Substitutions in a minibinder against bacterial DNA primase

The target was a bacterial DNA primase, the enzyme that makes RNA primers for DNA replication, or possibly one domain of it. Its site combined a loop with the neighboring helical surface, and the binder, 73 residues long, met it with two helices.

Target sequence: MGVFDEVKERVTAREVMERAGIVFNRNNMCRCPFHQDKTASMKVKPTDKKYFCFGCGENGDAIDFVAKYYNRSPREAAMQIADEFGIIYDSSVRSPPKPVRREKSPMQILEETKTKTYRVLSDYLHLLKEWERNFRPESMEKIDERYVEAVQNREKVEFQLDTLLWGTEDEKEAVIHDLGKGVEDIERRVREYRRNQGTVNHNRQRSCEAVH

Starting binder: RRRRERRKRRRENRKLRIYIKLFIERAAVLKKKKKELKDKGDNKKKIEMLKELMEFLFELFQIVEKEMDKAEQ

A model of the two together, with the target as the first chain:
């Protein structure tokens, strides 16, 4: 494999950033080195292969970071990383492979993330509305936790969905950042409930009648 | 047009939802206190008072719930 493929496979963005002296807080955030960042706007978890700045939108992999941070061509940056990390590569391969599947633009990746986040939150909102209707309390002594979750989270989810539709790009990205892995957890929770719902449909009928 | 009306109705319900959340929180506190009194034993009068407060809280909850249903129509 050429130097681009070897480096992309073996080196994370976090590793090169830490080697360059970038300091991360306990939330895996740093001040972006590529714009005048007054707050920590760039999030890079230890296993992330890419960085993303919520302040200016700058993003990339380890090669992109080194190229921009040290003002190097992409090939020079890849060779620098390979040298620093002791990576062996086939020097006869000069060009980066043409992106086919893995080389969606940062803009395409962001738009896909927004679309997925919107879909997951929309499904969750429908579930919360269903729970709010179907598990309304008959007394204050026993309140179904699904009703509580619905009441506690419905407004937040509605706000997040409205932001993903009508917010500024910065506001949309903030929603995605704040959710992080939580989108996957929400998706799993909805999927698990819907799967179990298929096995207890008669109990659903009785619950609706009990709630009124 | 219908989406704008839906957003407006959600905003009108926001205050009412604050009350629903408060009632749920208060109910949890009263339920916990009632359990503590039962576990200590022989607090029948205090337990009955807490039961009456829970019933009153449910009446308030039903009033707010009815107002929310009207606003959503």
């Amino acid at each position: 494999m050429g130097v681009f493929d070897e480096v992309k496979e073996r080196v994370t963005a976090r590793e090169v950033m830490e080697r360059a002296g970038i300091v991360f807080n306990r939330n895996n955030m740093c001040r972006c080195p590529f714009h005048q960042d007054k707050t920590a706007s760039m999030k890079v978890k230890p296993t992330d292969k890419k960085y993303f700045c919520f302040g200016c939108g700058e993003n990339g992999d380890a090669i992109d970071f080194v190229a921009k941070y040290y003002n190097r061509s992409p090939r020079e940056a890849a060779m620098q990383i390979a040298d620093e990390f002791g990576i062996i590569y086939d020097s006869s391969v000069r060009s980066p492979p043409k992106p086919v599947r893995r080389e969606k633009s940062p803009m395409q990746i962001l738009e896909e993330t927004k679309t997925k986040t919107y879909r997951v939150l929309s499904d969750y909102l429908h579930l919360l509305k269903e729970w709010e209707r179907n598990f309304r309390p008959e007394s204050m002594e026993k309140i179904d936790e699904r009703y509580v979750e619905a009441v506690q989270n419905r407004e937040k989810v509605e706000f997040q969905l409205d932001t993903l539709l009508w917010g500024t790009e910065d506001e949309k990205e903030a929603v995605i950042h704040d959710l992080g892995k939580g989108v996957e957890d929400i998706e799993r929770r909805v999927r698990e409930y819907r799967r179990n719902q298929g096995t207890v449909n008669h109990n659903r009928q009785r619950s609706c009648e009990a709630v009124h | 047009r219908r989406r704008r009306e839906r957003r407006k109705r959600r905003r009108e319900n926001r205050k009412l939802r604050i009350y629903i959340k408060l009632f749920i929180e208060r109910a949890a506190v009263l339920k916990k206190k009632k359990k503590e009194l039962k576990d200590k034993g022989d607090n029948k009068k205090k337990i009955e008072m807490l039961k009456e407060l829970m019933e009153f809280l449910f009446e308030l909850f039903q009033i707010v719930e009815k107002e929310m249903d009207k606003a959503e129509q």

On the target, the loop ran from Arg136 to Ile143 and included Met140, while the helical surface offered Tyr147, Val148 and Val151 among several charged residues. Below, residues numbered above 100 belong to the target and all others to the binder. Every structure and outcome was a model-based prediction, and none was tested by experiment. Each mutant was built from the best design so far, called the reference, which was at first the starting binder.

The first mutant was I24M/K34L/F61I/E65Q. Ile24 had rested on the target's Tyr147, Val148 and Val151, and Phe61 on Pro137, Met140 and Tyr147, while Lys34 and Glu65 had formed salt bridges with Glu141 and Arg136. Relative to the reference, the set seemed to disfavor complex formation strongly. No reliable bound arrangement emerged. Reshaping the hydrophobic contacts may have been responsible, but no substitution could be singled out.

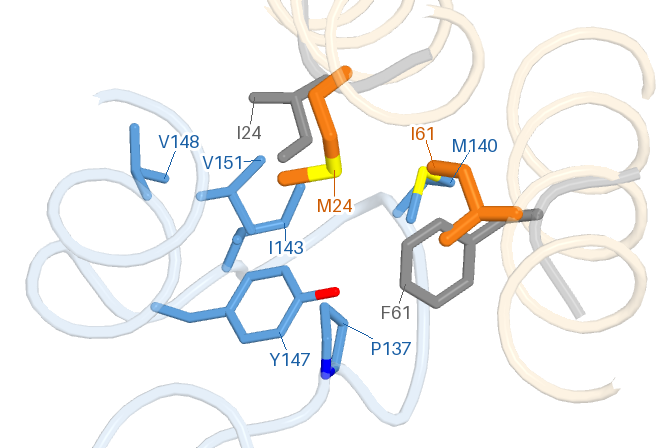
I24M and F61I laid onto the earlier pose near the target's Met140, Tyr147 and Val151, with old side chains gray, new ones orange and target residues blue. Only one of the repeated predictions is pictured each time, with dashes for its possible hydrogen bonds; the discussion ignores those that don't recur across predictions.

In R14H/K31R/M54D/E72M, Arg14 had only grazed Glu155, Lys31 had hydrogen-bonded to the Glu141 backbone, Met54 had lain against Met140 and Glu141, and Glu72 had paired with Arg154. The mutant was predicted to bind about as well as the reference, which was kept. His14 hydrogen-bonded to Glu155, and Arg31 to the backbone of both Met140 and Glu141. However, Asp54 put negative charge beside Glu141, and the salt bridges from positions 72 and 10 disappeared. Gains and losses may have cancelled.

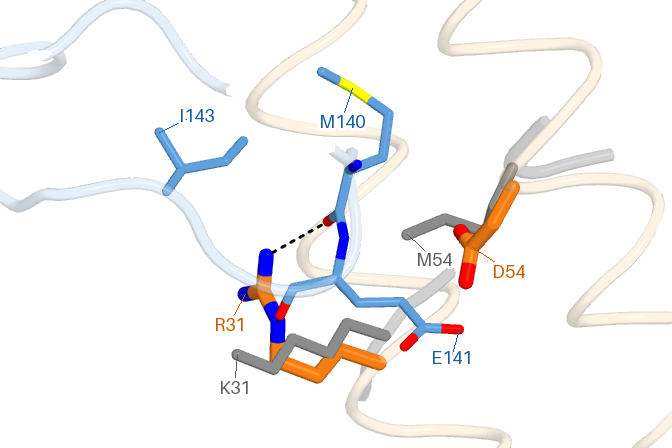
M54D and K31R beside the target's Met140, Glu141 and Ile143.

K21L replaced a lysine that had touched the target's Val151 and formed a salt bridge with Glu155. Predicted affinity was higher than that of the reference, and this mutant took its place. Leu21 lay against Val151 and Gln152. Nearby, Arg17 gained contact with Val151, and Ile24 exchanged Val151 for Ile143. A nonpolar side chain probably suited the valine's surroundings well enough to outweigh the lost charge pair.

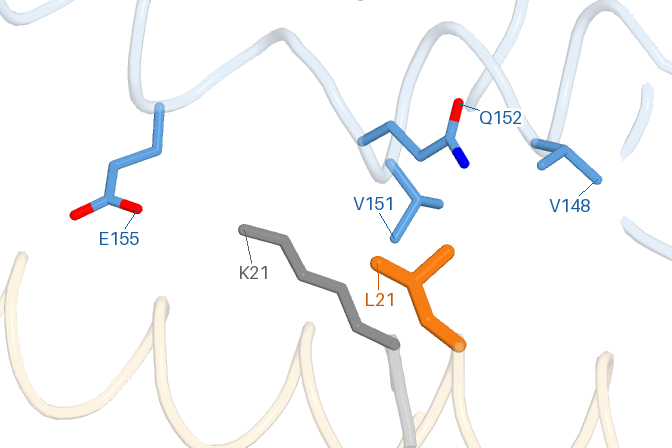
K21L among the target's Val148, Val151, Gln152 and Glu155.

Next, R10K/M54L/F58H/E65L was examined. Arg10 had contacted Glu155 and paired with Asp162, Met54 had touched Met140 and Glu141, Phe58 had covered the loop from Pro137 to Met140, and Glu65 had paired with Arg136. Modelled binding was greatly diminished. The salt bridges from positions 10 and 65 were gone, and Leu54 no longer reached Met140. His58 hydrogen-bonded to the Glu138 backbone but lost Pro137. Poorer nonpolar coverage of the loop was one possible cause.

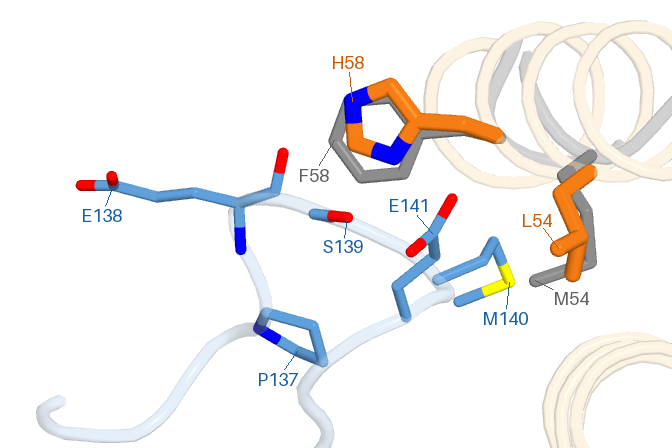
F58H and M54L along the target's loop from Pro137 to Glu141.

K31N shortened the side chain that had hydrogen-bonded to the target's Glu141 backbone. Relative to the reference, it seemed to leave complex formation unaffected, and it was not adopted. Asn31 bonded to the backbone of both Met140 and Glu141 and rested against Glu141. A neutral amide could apparently serve here as well as a charged amine.

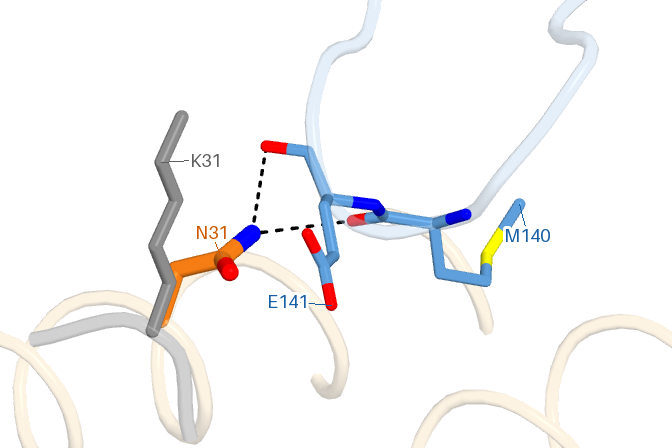
K31N next to the target's Met140 and Glu141.

F58L exchanged the ring that had spanned the target's Pro137, Glu138, Ser139 and Met140 for a branched aliphatic group. It was predicted to make a poorer binder than the reference. Leu58 retained only Glu138 and Met140. Elsewhere, Glu65 lost its salt bridge with Arg136 and Arg10 lost contact with Glu155. Hydrophobicity alone seemed insufficient, and the broad face of phenylalanine probably fitted the loop better.

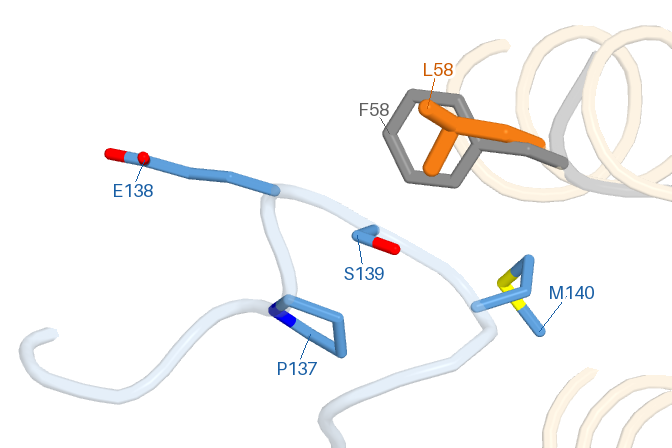
F58L against the target's Pro137, Glu138, Ser139 and Met140.

In R17Y/L57E/F58M/E72D, Arg17 had paired with Glu132 while lying along Val151 and Arg154, and Leu57 had just brushed Met140. Phe58 had covered the loop, and Glu72 had paired with Arg154. Predicted affinity fell far below that of the reference. The model could not place the binder with confidence. Losing the ring at 58 plausibly contributed, given F58L, though its share was unknown.

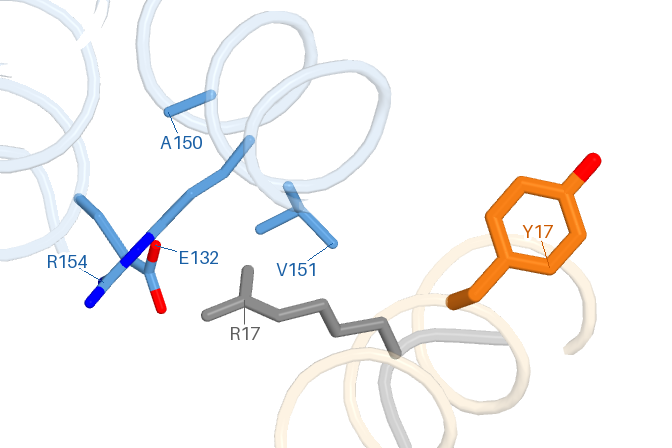
R17Y laid onto the earlier pose near the target's Glu132, Val151 and Arg154.

R17M was then examined alone. Arg17 had formed a salt bridge with the target's Glu132 and touched Val151 and Arg154, despite sharing the latter's charge. Computed binding was diminished. Met17 preserved the contacts with Val151 and Arg154 but could not pair with Glu132. That salt bridge therefore appeared to be worth more than relief from the nearby positive charge.

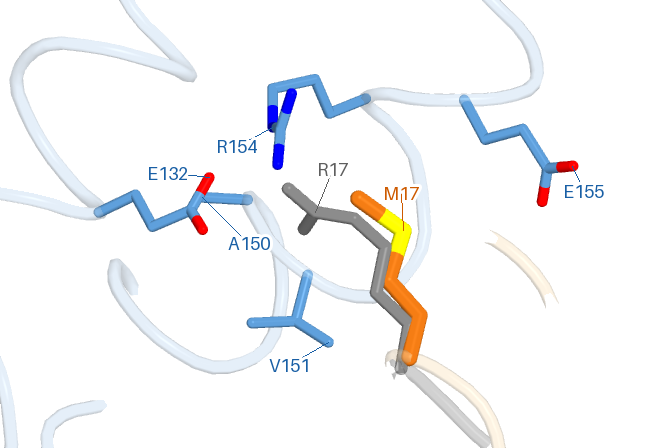
R17M near the target's Glu132, Val151, Arg154 and Glu155.

R10A removed a side chain that had touched the target's Glu155 and paired with Asp162. Relative to the reference, complex formation seemed unchanged, and arginine was retained. Ala10 made no lasting contact. Unlike the bridge from Arg17, this one apparently added little, perhaps because it lay at the edge of the site, where water competes for charges.

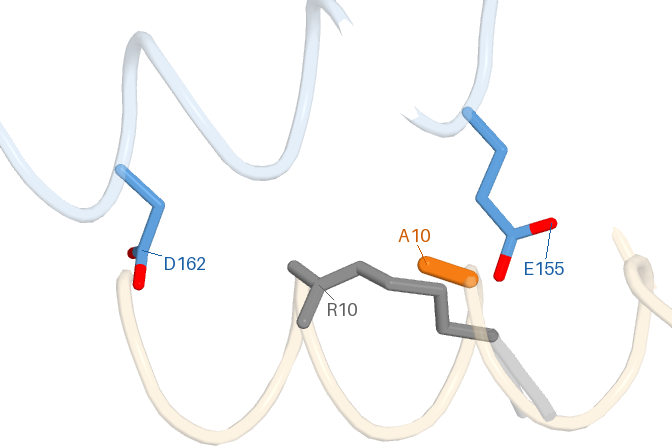
R10A with the target's Glu155 and Asp162.

R17Q/I20H/L57Y/F58H altered the partner of Glu132, an isoleucine resting on Val151, a leucine at the fringe of Met140 and the ring over the loop. Against the reference, it was predicted to give a much poorer binder. No trustworthy complex was obtained. The result agreed with the single substitutions at 17 and 58, but could not establish the effects of His20 or Tyr57.

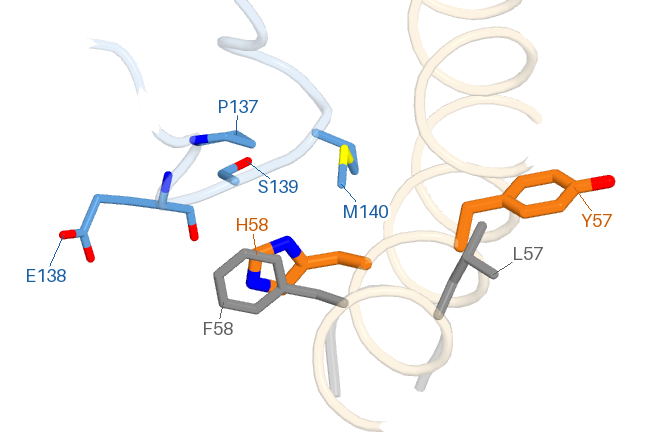
F58H and L57Y by the target's loop from Pro137 to Met140.

In R17D/I24Y/M54Q/E72W, Arg17 and Glu72 had paired with Glu132 and Arg154. Ile24 had nestled against Ile143, Tyr147 and Val148, and Met54 against Met140 and Glu141. Predicted affinity was far lower than for the reference. The binding geometry was left uncertain. Aspartate could have repelled Glu132, and tyrosine could have crowded the hydrophobic patch, but neither idea was tested separately.

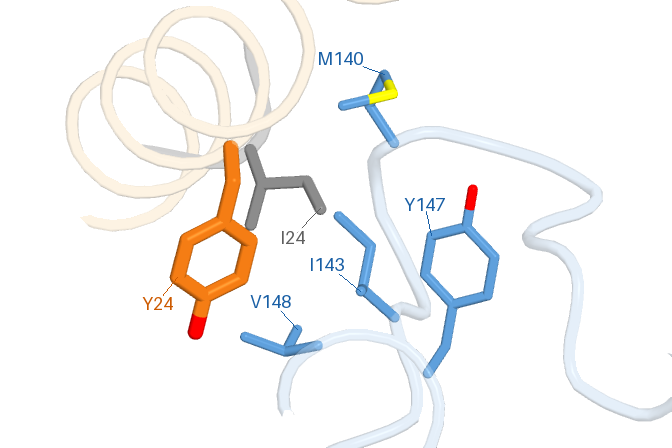
I24Y laid onto the earlier pose among the target's Met140, Ile143, Tyr147 and Val148.

The next mutant examined was R6I/M54K/F58Y/E72H. Arg6 had scarcely reached Asp162, Met54 and Phe58 had lain on the loop, and Glu72 had paired with Arg154. Modelled binding was sharply diminished. Again there was no dependable placement of the binder. Tyrosine kept a ring at 58, so either its added hydroxyl fitted poorly or the other substitutions were responsible.

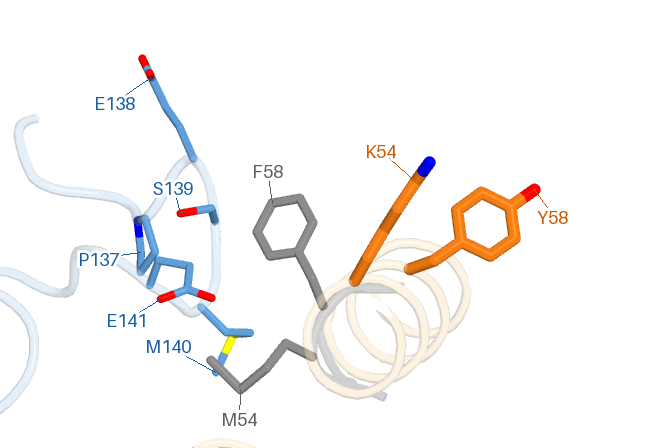
F58Y and M54K laid onto the earlier pose along the target's Pro137 to Glu141.

L57Q changed a leucine that had made only glancing contact with the target's Met140. Relative to the reference, it seemed to disfavor complex formation. Gln57 actually made fuller contact with Met140, while Arg10 lost Glu155 and Arg17 lost Val151. The local contacts did not explain the result, although a polar amide might have suited the methionine, or the packing between the binder's helices, less well.

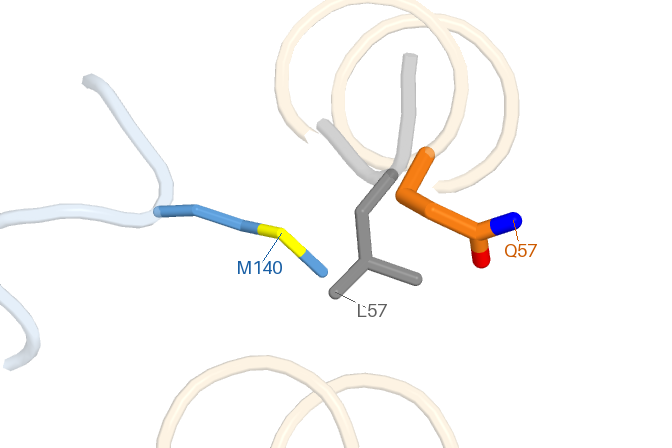
L57Q beside the target's Met140.

D69E lengthened an acidic side chain that had formed a salt bridge with the target's Arg136. The mutant was predicted to be an essentially unchanged binder, so the reference stood. Glu69 made the same bridge, suggesting that the flexible arginine could accommodate either length.

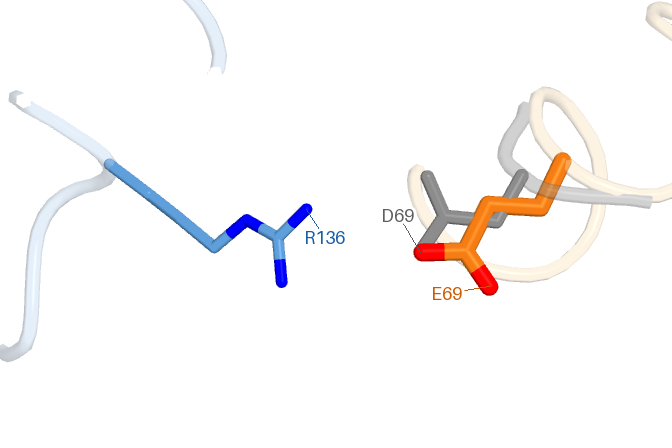
D69E facing the target's Arg136.

In A28R/K31N/E52A/E65A, Ala28 and Glu52 had made no persistent target contact, Lys31 had bonded to the Glu141 backbone, and Glu65 had paired with Arg136. Predicted affinity was higher than that of the reference, and all four substitutions were carried forward. Arg28 formed a new salt bridge with Glu145, Asn31 bonded to the Met140 backbone, and Ala52 stayed off the target. Ala65 still touched Arg136, which Phe61 now reached too, while Phe58 lost Pro137. The new bridge was a plausible source of the gain, especially as K31N alone had been neutral, but no mutant isolated it.

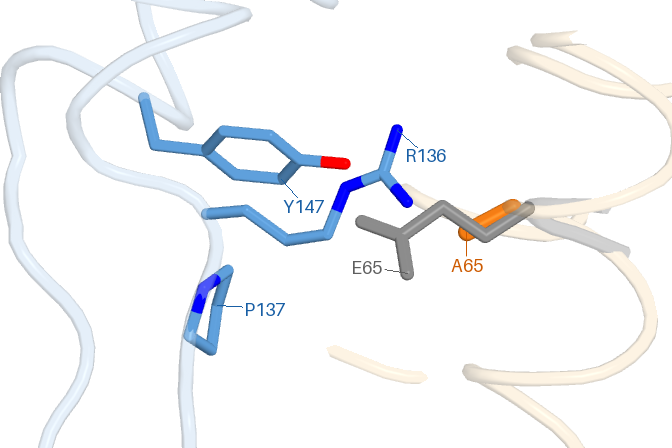
E65A near the target's Arg136, Pro137 and Tyr147.

A27F was examined in this new reference, where the small Ala27 had sat against the target's Met140. Computed binding was diminished. Phe27 reached both Met140 and Ile143, Phe58 regained Pro137, and Met68 touched Glu132. However, Leu57 and Phe61 lost Met140, and Met54 lost Glu141. The bulky ring probably pushed the binder's second helix away from that part of the loop.

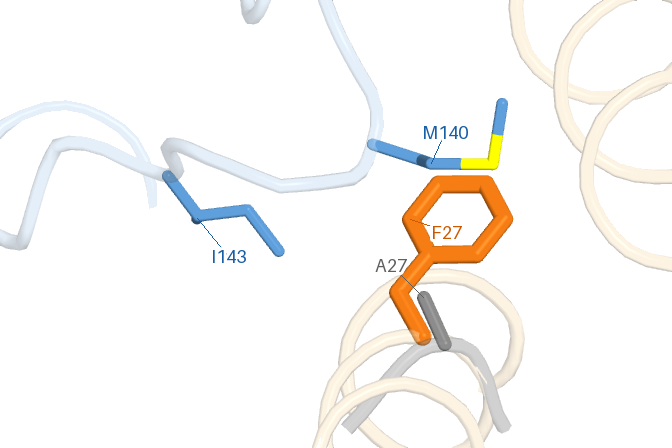
A27F by the target's Met140 and Ile143, with the old binder laid onto the new pose.

Q62N shortened a glutamine that had no stable contact with the target. Relative to the reference, it seemed to have no effect on complex formation and was not kept. Asn62 also stayed clear of the target, which presumably explained the indifference.

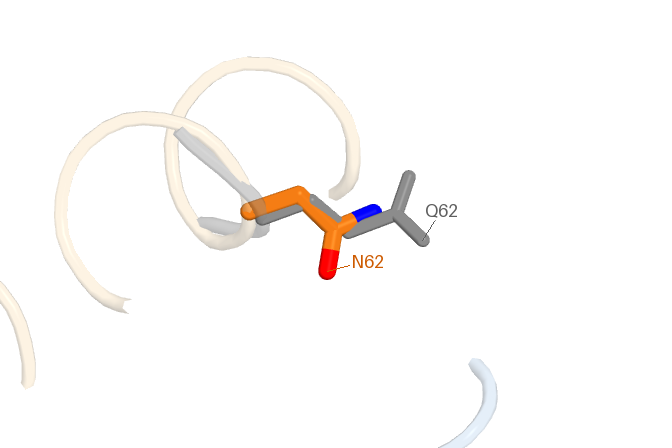
Q62N, with no target residue close enough to be drawn.

K45G removed a lysine side chain that had likewise made no sustained target contact. It was predicted to leave binding about the same, and the reference was retained. Gly45 contacted nothing on the target either. Glycine can loosen a helix, but no such cost was apparent here.

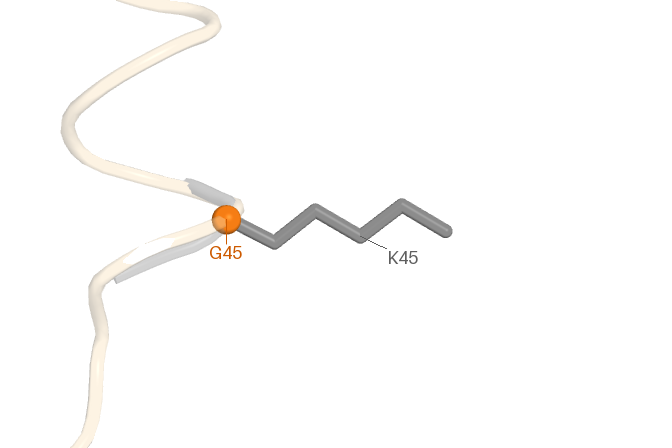
K45G, with no target residue near enough to be shown.

The best design overall was therefore K21L/A28R/K31N/E52A/E65A. It was predicted to bind better than the starting binder, and its interface was modelled with confidence.

Final binder: RRRRERRKRRRENRKLRIYILLFIERARVLNKKKKELKDKGDNKKKIEMLKALMEFLFELFQIVAKEMDKAEQ

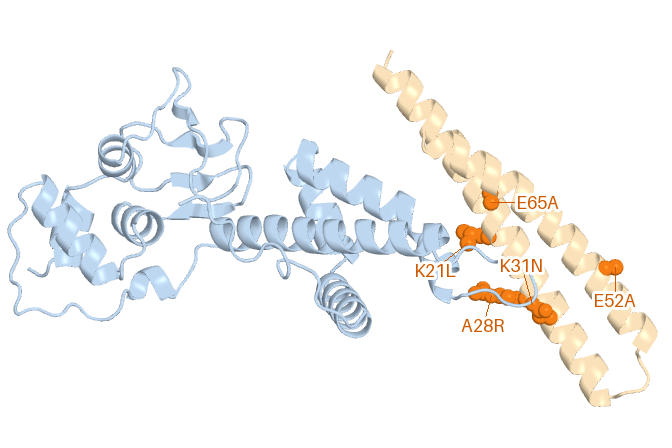
The whole final complex, with the target pale blue, the binder pale orange and side chains that differ from the start as orange spheres.

Taken together, the predictions favored a nonpolar center with selected charges around it. The binder's Ile20, Leu21 and Ile24 covered the target's helical patch around Tyr147, Val148 and Val151, with leucine preferred to lysine at 21. At the loop around Met140, the predictions favored a small residue at 27, leucine at 57 and phenylalanine at 58. Phe61 also lay there, though it, like Ile20 and Ile24, was never varied alone.

Among polar contacts, Arg17 opposite the target's Glu132 had the clearest support, and Arg28 opposite Glu145 was promising but unproven. Position 31 accepted either lysine or asparagine as a donor to the loop backbone, and position 69 accepted either acid opposite Arg136. The salt bridges from 10 and 65 appeared dispensable. The changes to avoid, on these predictions, were added bulk at 27, a polar residue at 57, loss of the phenyl ring at 58 and removal of the positive charge at 17.